User: The target is a transcriptional repressor from Chloroflexota, possibly just one domain of it.

Target sequence: MSCQQVLREKGYRLTPQRMMVVDVLHGAEHHINAEEIFQQVKKNYPYANISTVYRTLDLLKKLDLVTEIDTGDGCLRYHHLEKGHHHHLICSKCGKVSEMPESLLVNLHKAISRDYNFEPNLNHLAIFGLCADCKTKKSKNK

Starting binder: PDYFPEDEMQRILDRLDAMAEVVINRAHRRGIITEDERLEAYDRVDEALYRAGIANMEAIERARQQ

The predicted pose of the binder on its target:
Amino acid sequence: MSCQQVLREKGYRLTPQRMMVVDVLHGAEHHINAEEIFQQVKKNYPYANISTVYRTLDLLKKLDLVTEIDTGDGCLRYHHLEKGHHHHLICSKCGKVSEMPESLLVNLHKAISRDYNFEPNLNHLAIFGLCADCKTKKSKNK
Amino acid sequence: PDYFPEDEMQRILDRLDAMAEVVINRAHRRGIITEDERLEAYDRVDEALYRAGIANMEAIERARQQ
């Protein structure tokens, strides 16, 4: 289900600036911060307001339509989610995002619950590593 | 003229958004509106300011064609 459908079903307005923010998120191949989103929206609408970007991101996060991560540089970054999906593998080198199969997440949930008597929240699980392309391009011994 | 220069229009729209945010948040803190009503008020403000911005851009374009 698209972000537009979820927002509409929850009774939120699809304002033009909000939809521009959503479109930027859907087109991003990597995690993107609020300033980058703002600059892209401003290319199409010169009177864009950064407060609208933050309000939209807060709403999308509340609805579990984006993930939010700290990439270690002090900036929060965002990537869209399909409703009900969990984003899981992030390449540390290029930032490519891949999804893990649900069967693996079910098994992980079961193992944690069984062995630790703990109810894990896997809705926003992120595992950092190297994607296939970056793995084959590992730095040489020099 | 029937329009504001673009940098002035941006300042006007930003100021209007900031003033609306103060009023909306105060109404919410005082219990006059709910959290859902606060979010809808922001959406209405966003839409109104967007329409004003578009109108100003169109007025500038019309003036350039004269």

All structures and binding effects here come from computation, not experiment.

Would the binder swap I60L beat the starting design?

Reply: Probably not; they are predicted to be even. In the binder's second helix, isoleucine and leucine alike only graze target Y47. Binder Y50 loses its contact with target M20, at no evident cost. The start remains the working design.

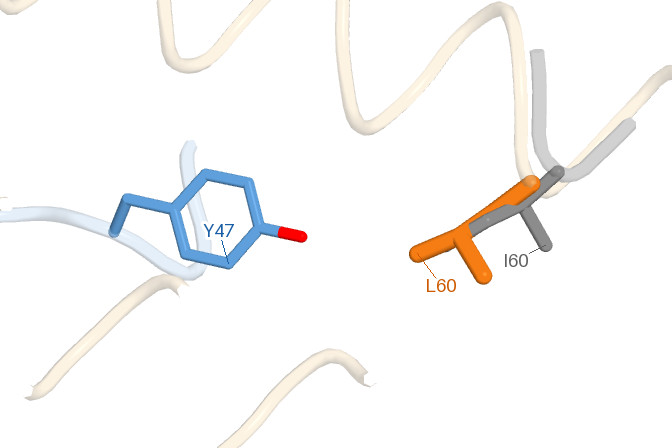
I60L beside target Y47, with the old side chain gray, the new one orange and target residues blue. Each close-up shows one of several predicted models, with close polar atoms joined by dashes; some don't hold up in repeat predictions, and the text doesn't count them.

User: What happens to binding with L13Y and G53N together?

Reply: Predicted binding drops sharply. Binder L13, in the first helix, rests against target Y47, while G53, in the second, skims target Y45 and Y47. Larger side chains may not fit here, but the variant cannot be placed reliably on the target, and neither swap can be blamed alone.

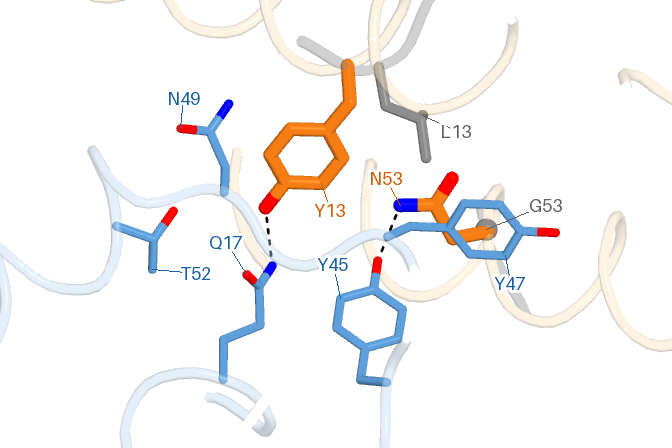
L13Y and G53N with target Y45, Y47 and N49.

User: Is E6R likely to hurt the interaction?

Reply: No, the predicted interaction stays about the same. Either side chain at this first-helix position lies against target Y47, which suggests that the contact depends little on charge.

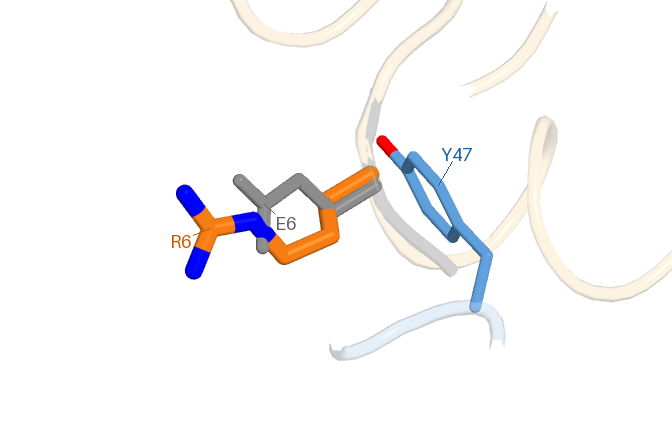
E6R beside target Y47.

User: Would Y50V bind less well than the working design?

Reply: Yes, it is expected to bind less well. Binder Y50, in the second helix, sits against target P16, M20 and Y45. Valine trades M20 for target Q17, and binder D43 loses its hydrogen bond to the backbone of target R13. A small branched side chain probably covers this largely nonpolar patch less fully than a ring.

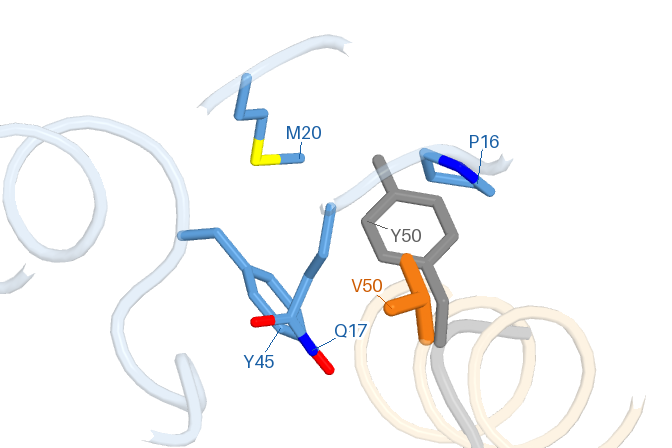
Y50V among target P16, Q17, M20 and Y45.

User: Would a design with L39I and M57Q beat the working design?

Reply: Most likely, yes; predicted binding improves, and both second-helix swaps carry forward. Binder I39 keeps leucine's contact with target Y12 and also reaches the nonpolar target L59. Binder Q57 leaves target Y45, stays against P46 and Y47, and adds a hydrogen bond to Y47. Binder D43 loses its bond to the target R13 backbone. Either swap could account for the gain.

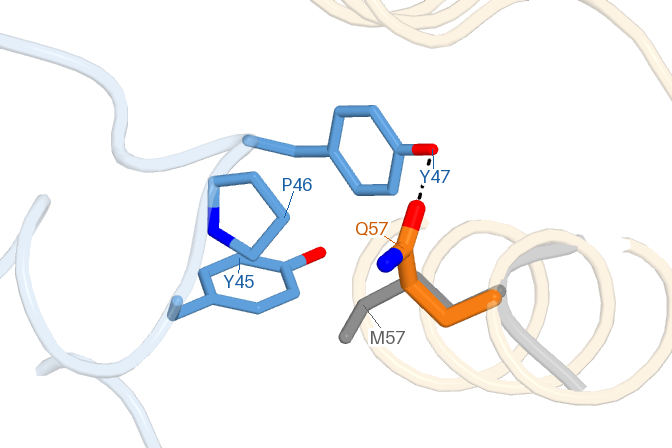
M57Q beside target Y45, P46 and Y47.

User: What do I39L and Y50H do to binding?

Reply: Computed binding falls steeply. The binder loses target L59 at position 39 and target M20 at position 50, although its D43 regains the backbone hydrogen bond. The smaller, more polar histidine may suit the patch poorly, but its effect is mixed with that of the reversal at 39.

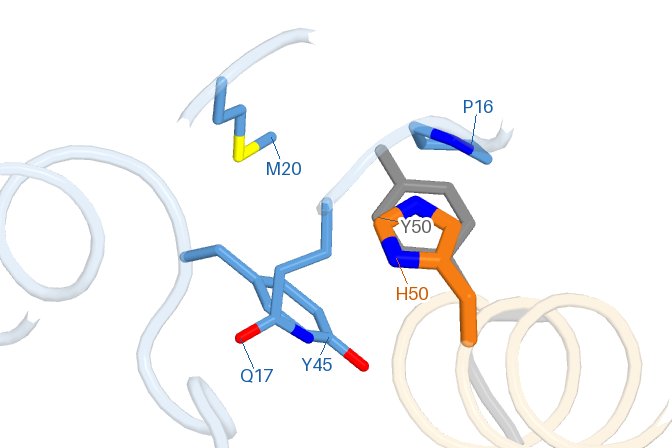
Y50H among target P16, Q17, M20 and Y45.

User: Is Y42F likely to weaken the interaction?

Reply: No, it is modelled as about equal, and Y42 stays. Both rings lie against target R55 from the second helix, so the hydroxyl appears dispensable. Binder D17 also picks up a contact with target N49.

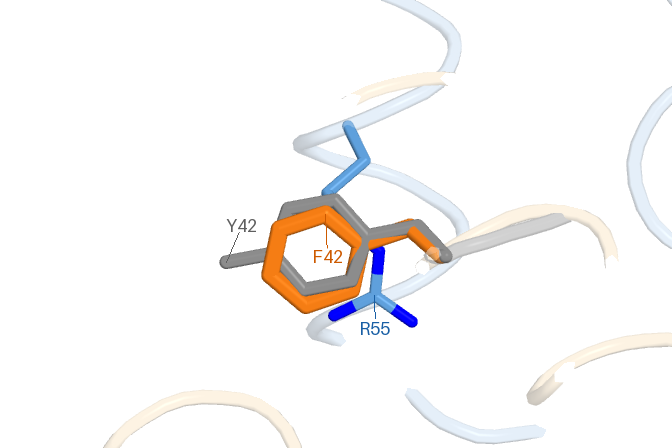
Y42F beside target R55.

User: Would the E47F design bind less well?

Reply: Yes, less well, by the prediction. Binder E47, in the second helix, forms a salt bridge with target R13 and touches T15. Phenylalanine gives up both for a contact with target P16, which apparently cannot make up for the lost charge pair.

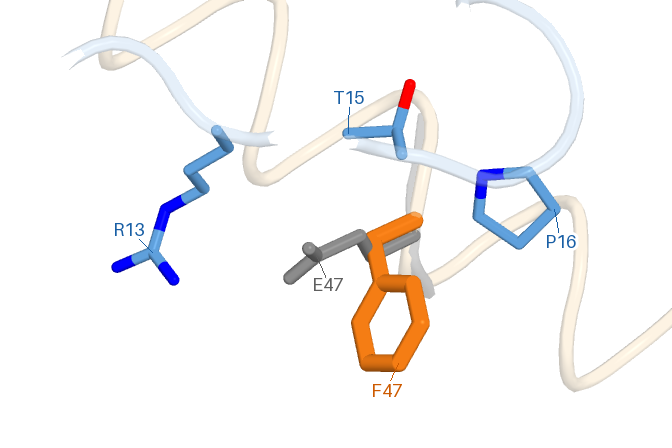
E47F with target R13, T15 and P16.

User: If built, would a design with D46W and I54F outdo the working design?

Reply: Probably not; it is predicted to fall far short. In the second helix, W46 keeps aspartate's hydrogen bond to target T52 and spreads over T15, P16 and Q17, while binder F54 keeps little of isoleucine's contact with target Y45. The added contacts don't explain the drop. Losing an acid near target arginines, or loosening position 54, might.

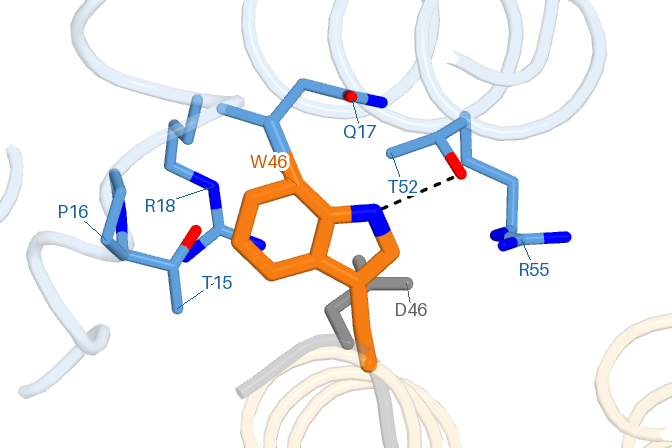
D46W amid target T15, P16, Q17, R18, T52 and R55.

User: How does binding respond to E6D?

Reply: Predicted binding stays put, so E6 remains. The shorter acid still touches target Y47 and gains a hydrogen bond to it, while binder Q57 loses its own. The two changes may cancel.

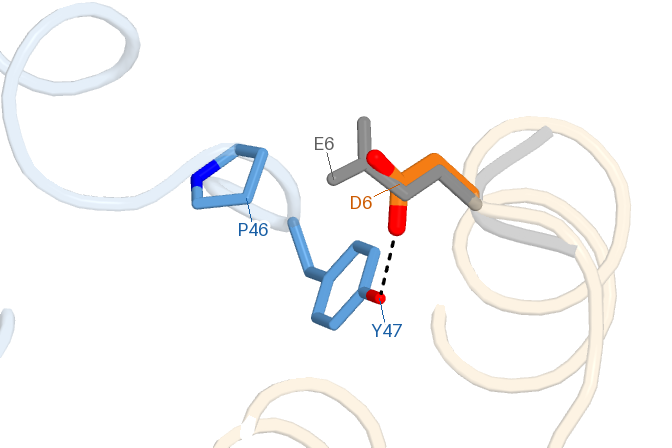
E6D beside target P46 and Y47.

User: Are E35L and R44F likely to hurt the interaction?

Reply: Yes, they are expected to hurt it. In the second helix, position 35 only brushes target K62 either way. F44 removes a positive charge near target R13 but finds no stable contact. Meanwhile, binder E40 loses its packing and salt bridge with R13, and binder E47 loses target T15. These indirect losses may outweigh any relief from repulsion.

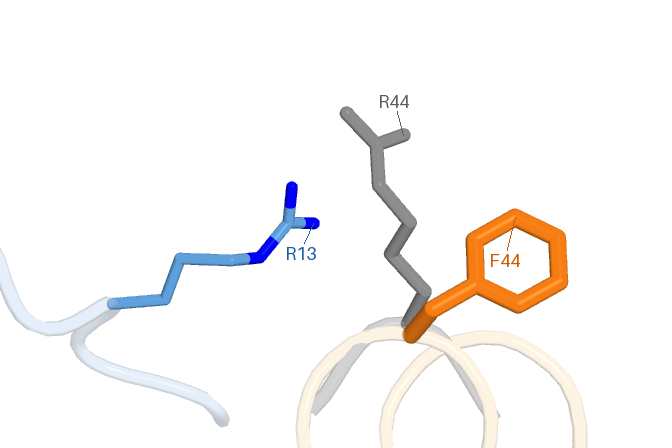
R44F near target R13.

User: Would M9G with Q10M bind less well than the working design?

Reply: Yes, computed binding is weaker. In the first helix, glycine gives up most of binder M9's contact with target Y47. Binder M10 keeps glutamine's contact with that ring and adds target P46, which binder E6 now touches too. The missing side chain at 9 is a plausible cause, though this pair doesn't isolate it.

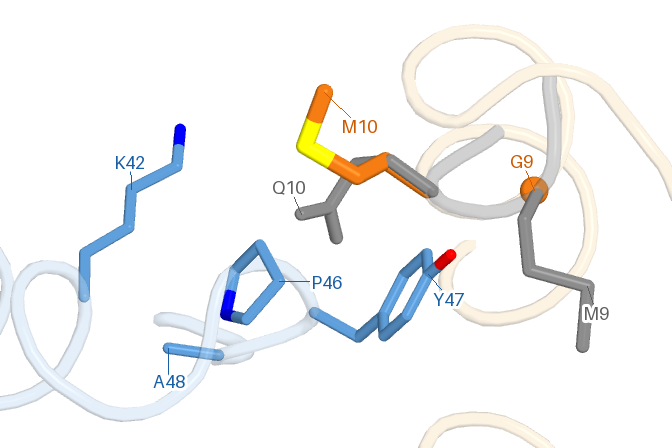
M9G and Q10M with target K42, P46, Y47 and A48.

User: Would Y50T plus Q57M beat the working design?

Reply: Probably not; the prediction has it falling short. Binder T50 keeps target P16 and Y45 and hydrogen-bonds to Q17, but misses M20. Binder M57 lacks the hydrogen bond to target Y47, and binder E21 loses a salt bridge to target R55. The result again fits a preference for a large ring at 50, without proving it.

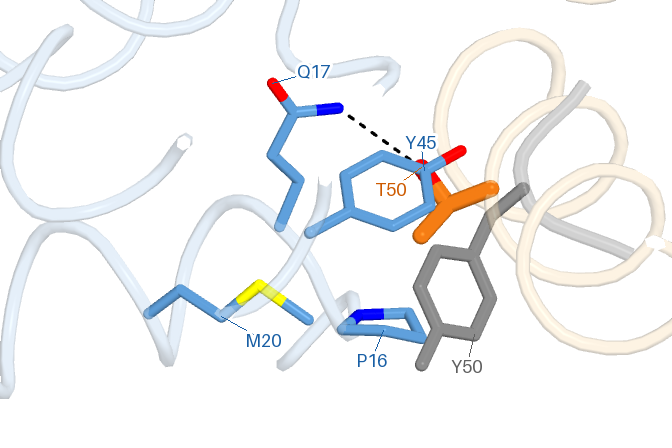
Y50T among target P16, Q17, M20 and Y45.

User: What happens with I60L in the current working design?

Reply: Modelled binding holds steady, and I60 stays. Both residues again make only glancing contact with target Y47, so this position seems peripheral.

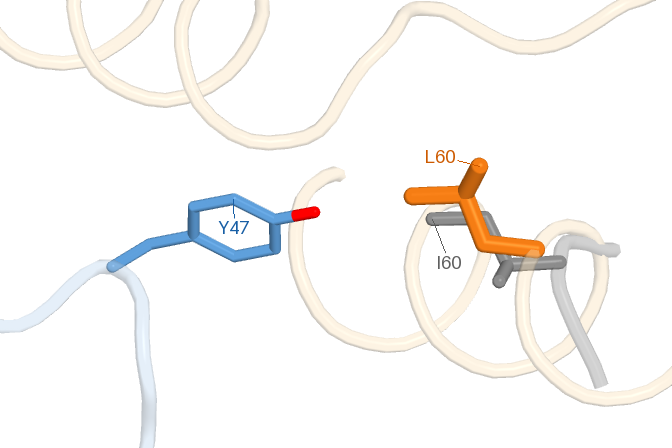
I60L beside target Y47.

User: Is M9E likely to harm the interaction?

Reply: Yes, the predicted harm is large. Methionine offers target Y47 a flexible, nonpolar surface, and a charge is probably unwelcome there. No dependable bound arrangement emerges for this design, so its new contacts are unknown.

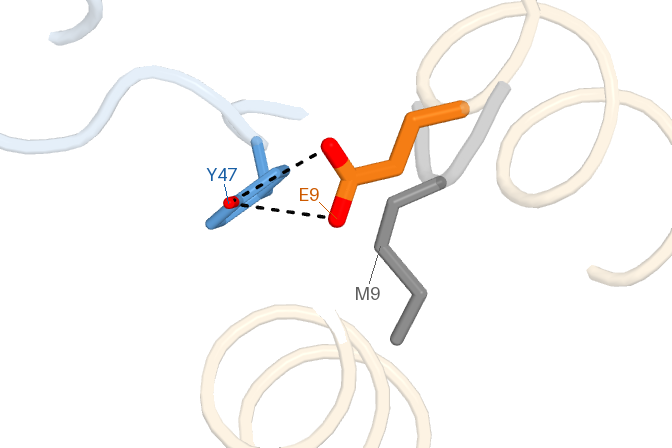
M9E beside target Y47.

User: Would D17L bind less well than the working design?

Reply: No, it is predicted to bind better, and it becomes the working design. In the first helix, aspartate's salt bridge to target R55 gives way to leucine resting on target N49, and binder E21 gains a hydrogen bond to target S51. These contacts may be worth more than the charge pair, perhaps because an acid must shed water to enter the interface.

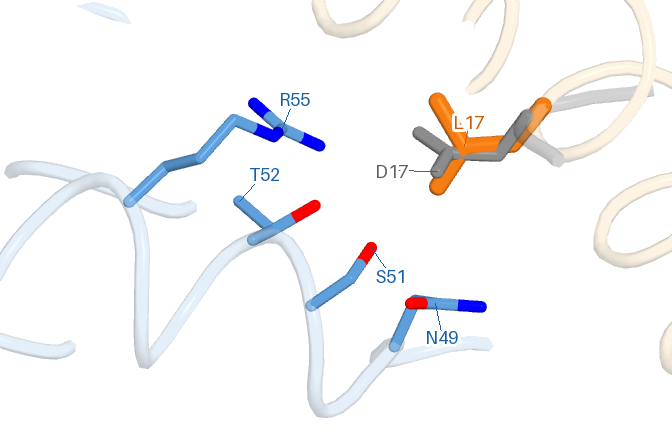
D17L with target N49, S51, T52 and R55.

User: Would Q57M alone beat that design?

Reply: Probably not; they are computed to be even, so Q57 stays. Methionine keeps target P46 and Y47 and exchanges the hydrogen bond to Y47 for contact with target Y45. This hints that L39I drove the earlier paired gain, although the binder now also differs at 17.

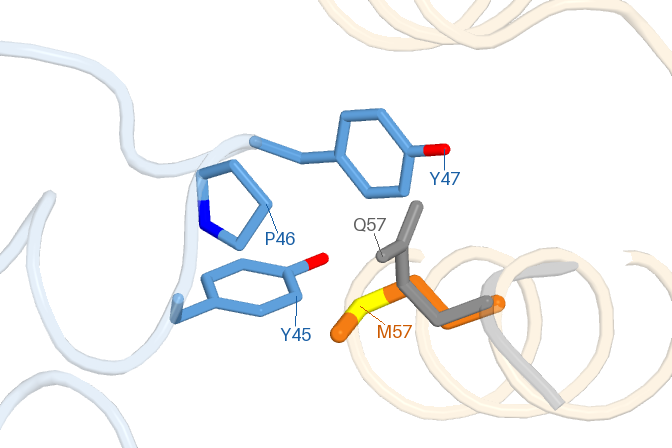
Q57M beside target Y45, P46 and Y47.

User: Which design is best overall, and what does this target want from a binder?

Reply: The best carries D17L, L39I and M57Q. It is predicted to bind far better than the start, with a confidently modelled interface.

Its sequence: PDYFPEDEMQRILDRLLAMAEVVINRAHRRGIITEDERIEAYDRVDEALYRAGIANQEAIERARQQ

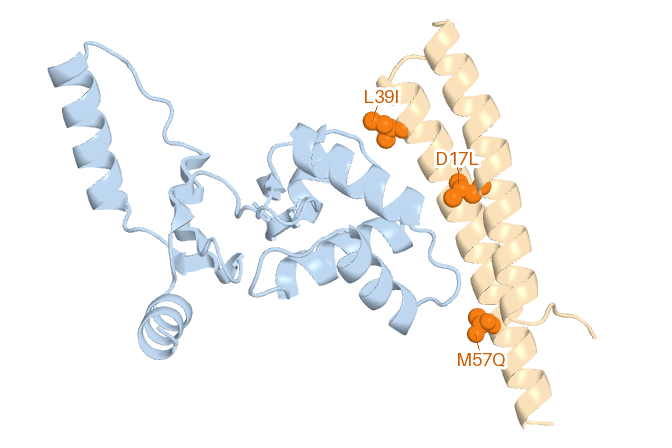
The final complex, with the target pale blue, the binder pale orange and side chains that differ from the start as orange spheres.

The predictions favor surrounding target Y47 with binder positions 6, 9, 10, 13, 56 and 57. Nonpolar M9 and L13 appear well suited, while 6 tolerates either charge and 57 takes glutamine or methionine. They also favor tyrosine at 50 over target P16, M20 and Y45, leucine at 17 against target N49, and probably isoleucine at 39 beside target Y12.

Binder acids meet the target's basic residues: D36 pairs with K62, E40 and E47 with R13, D43 with R18, and D46 with R55. Of these, only E47 has the support of a single swap.

The predictions argue against glutamate at 9, smaller residues at 50 and phenylalanine at 47. From paired swaps only, they also caution against added bulk at 13 and 53, aromatic rings at 46 and 54, glycine at 9, and E35L with R44F.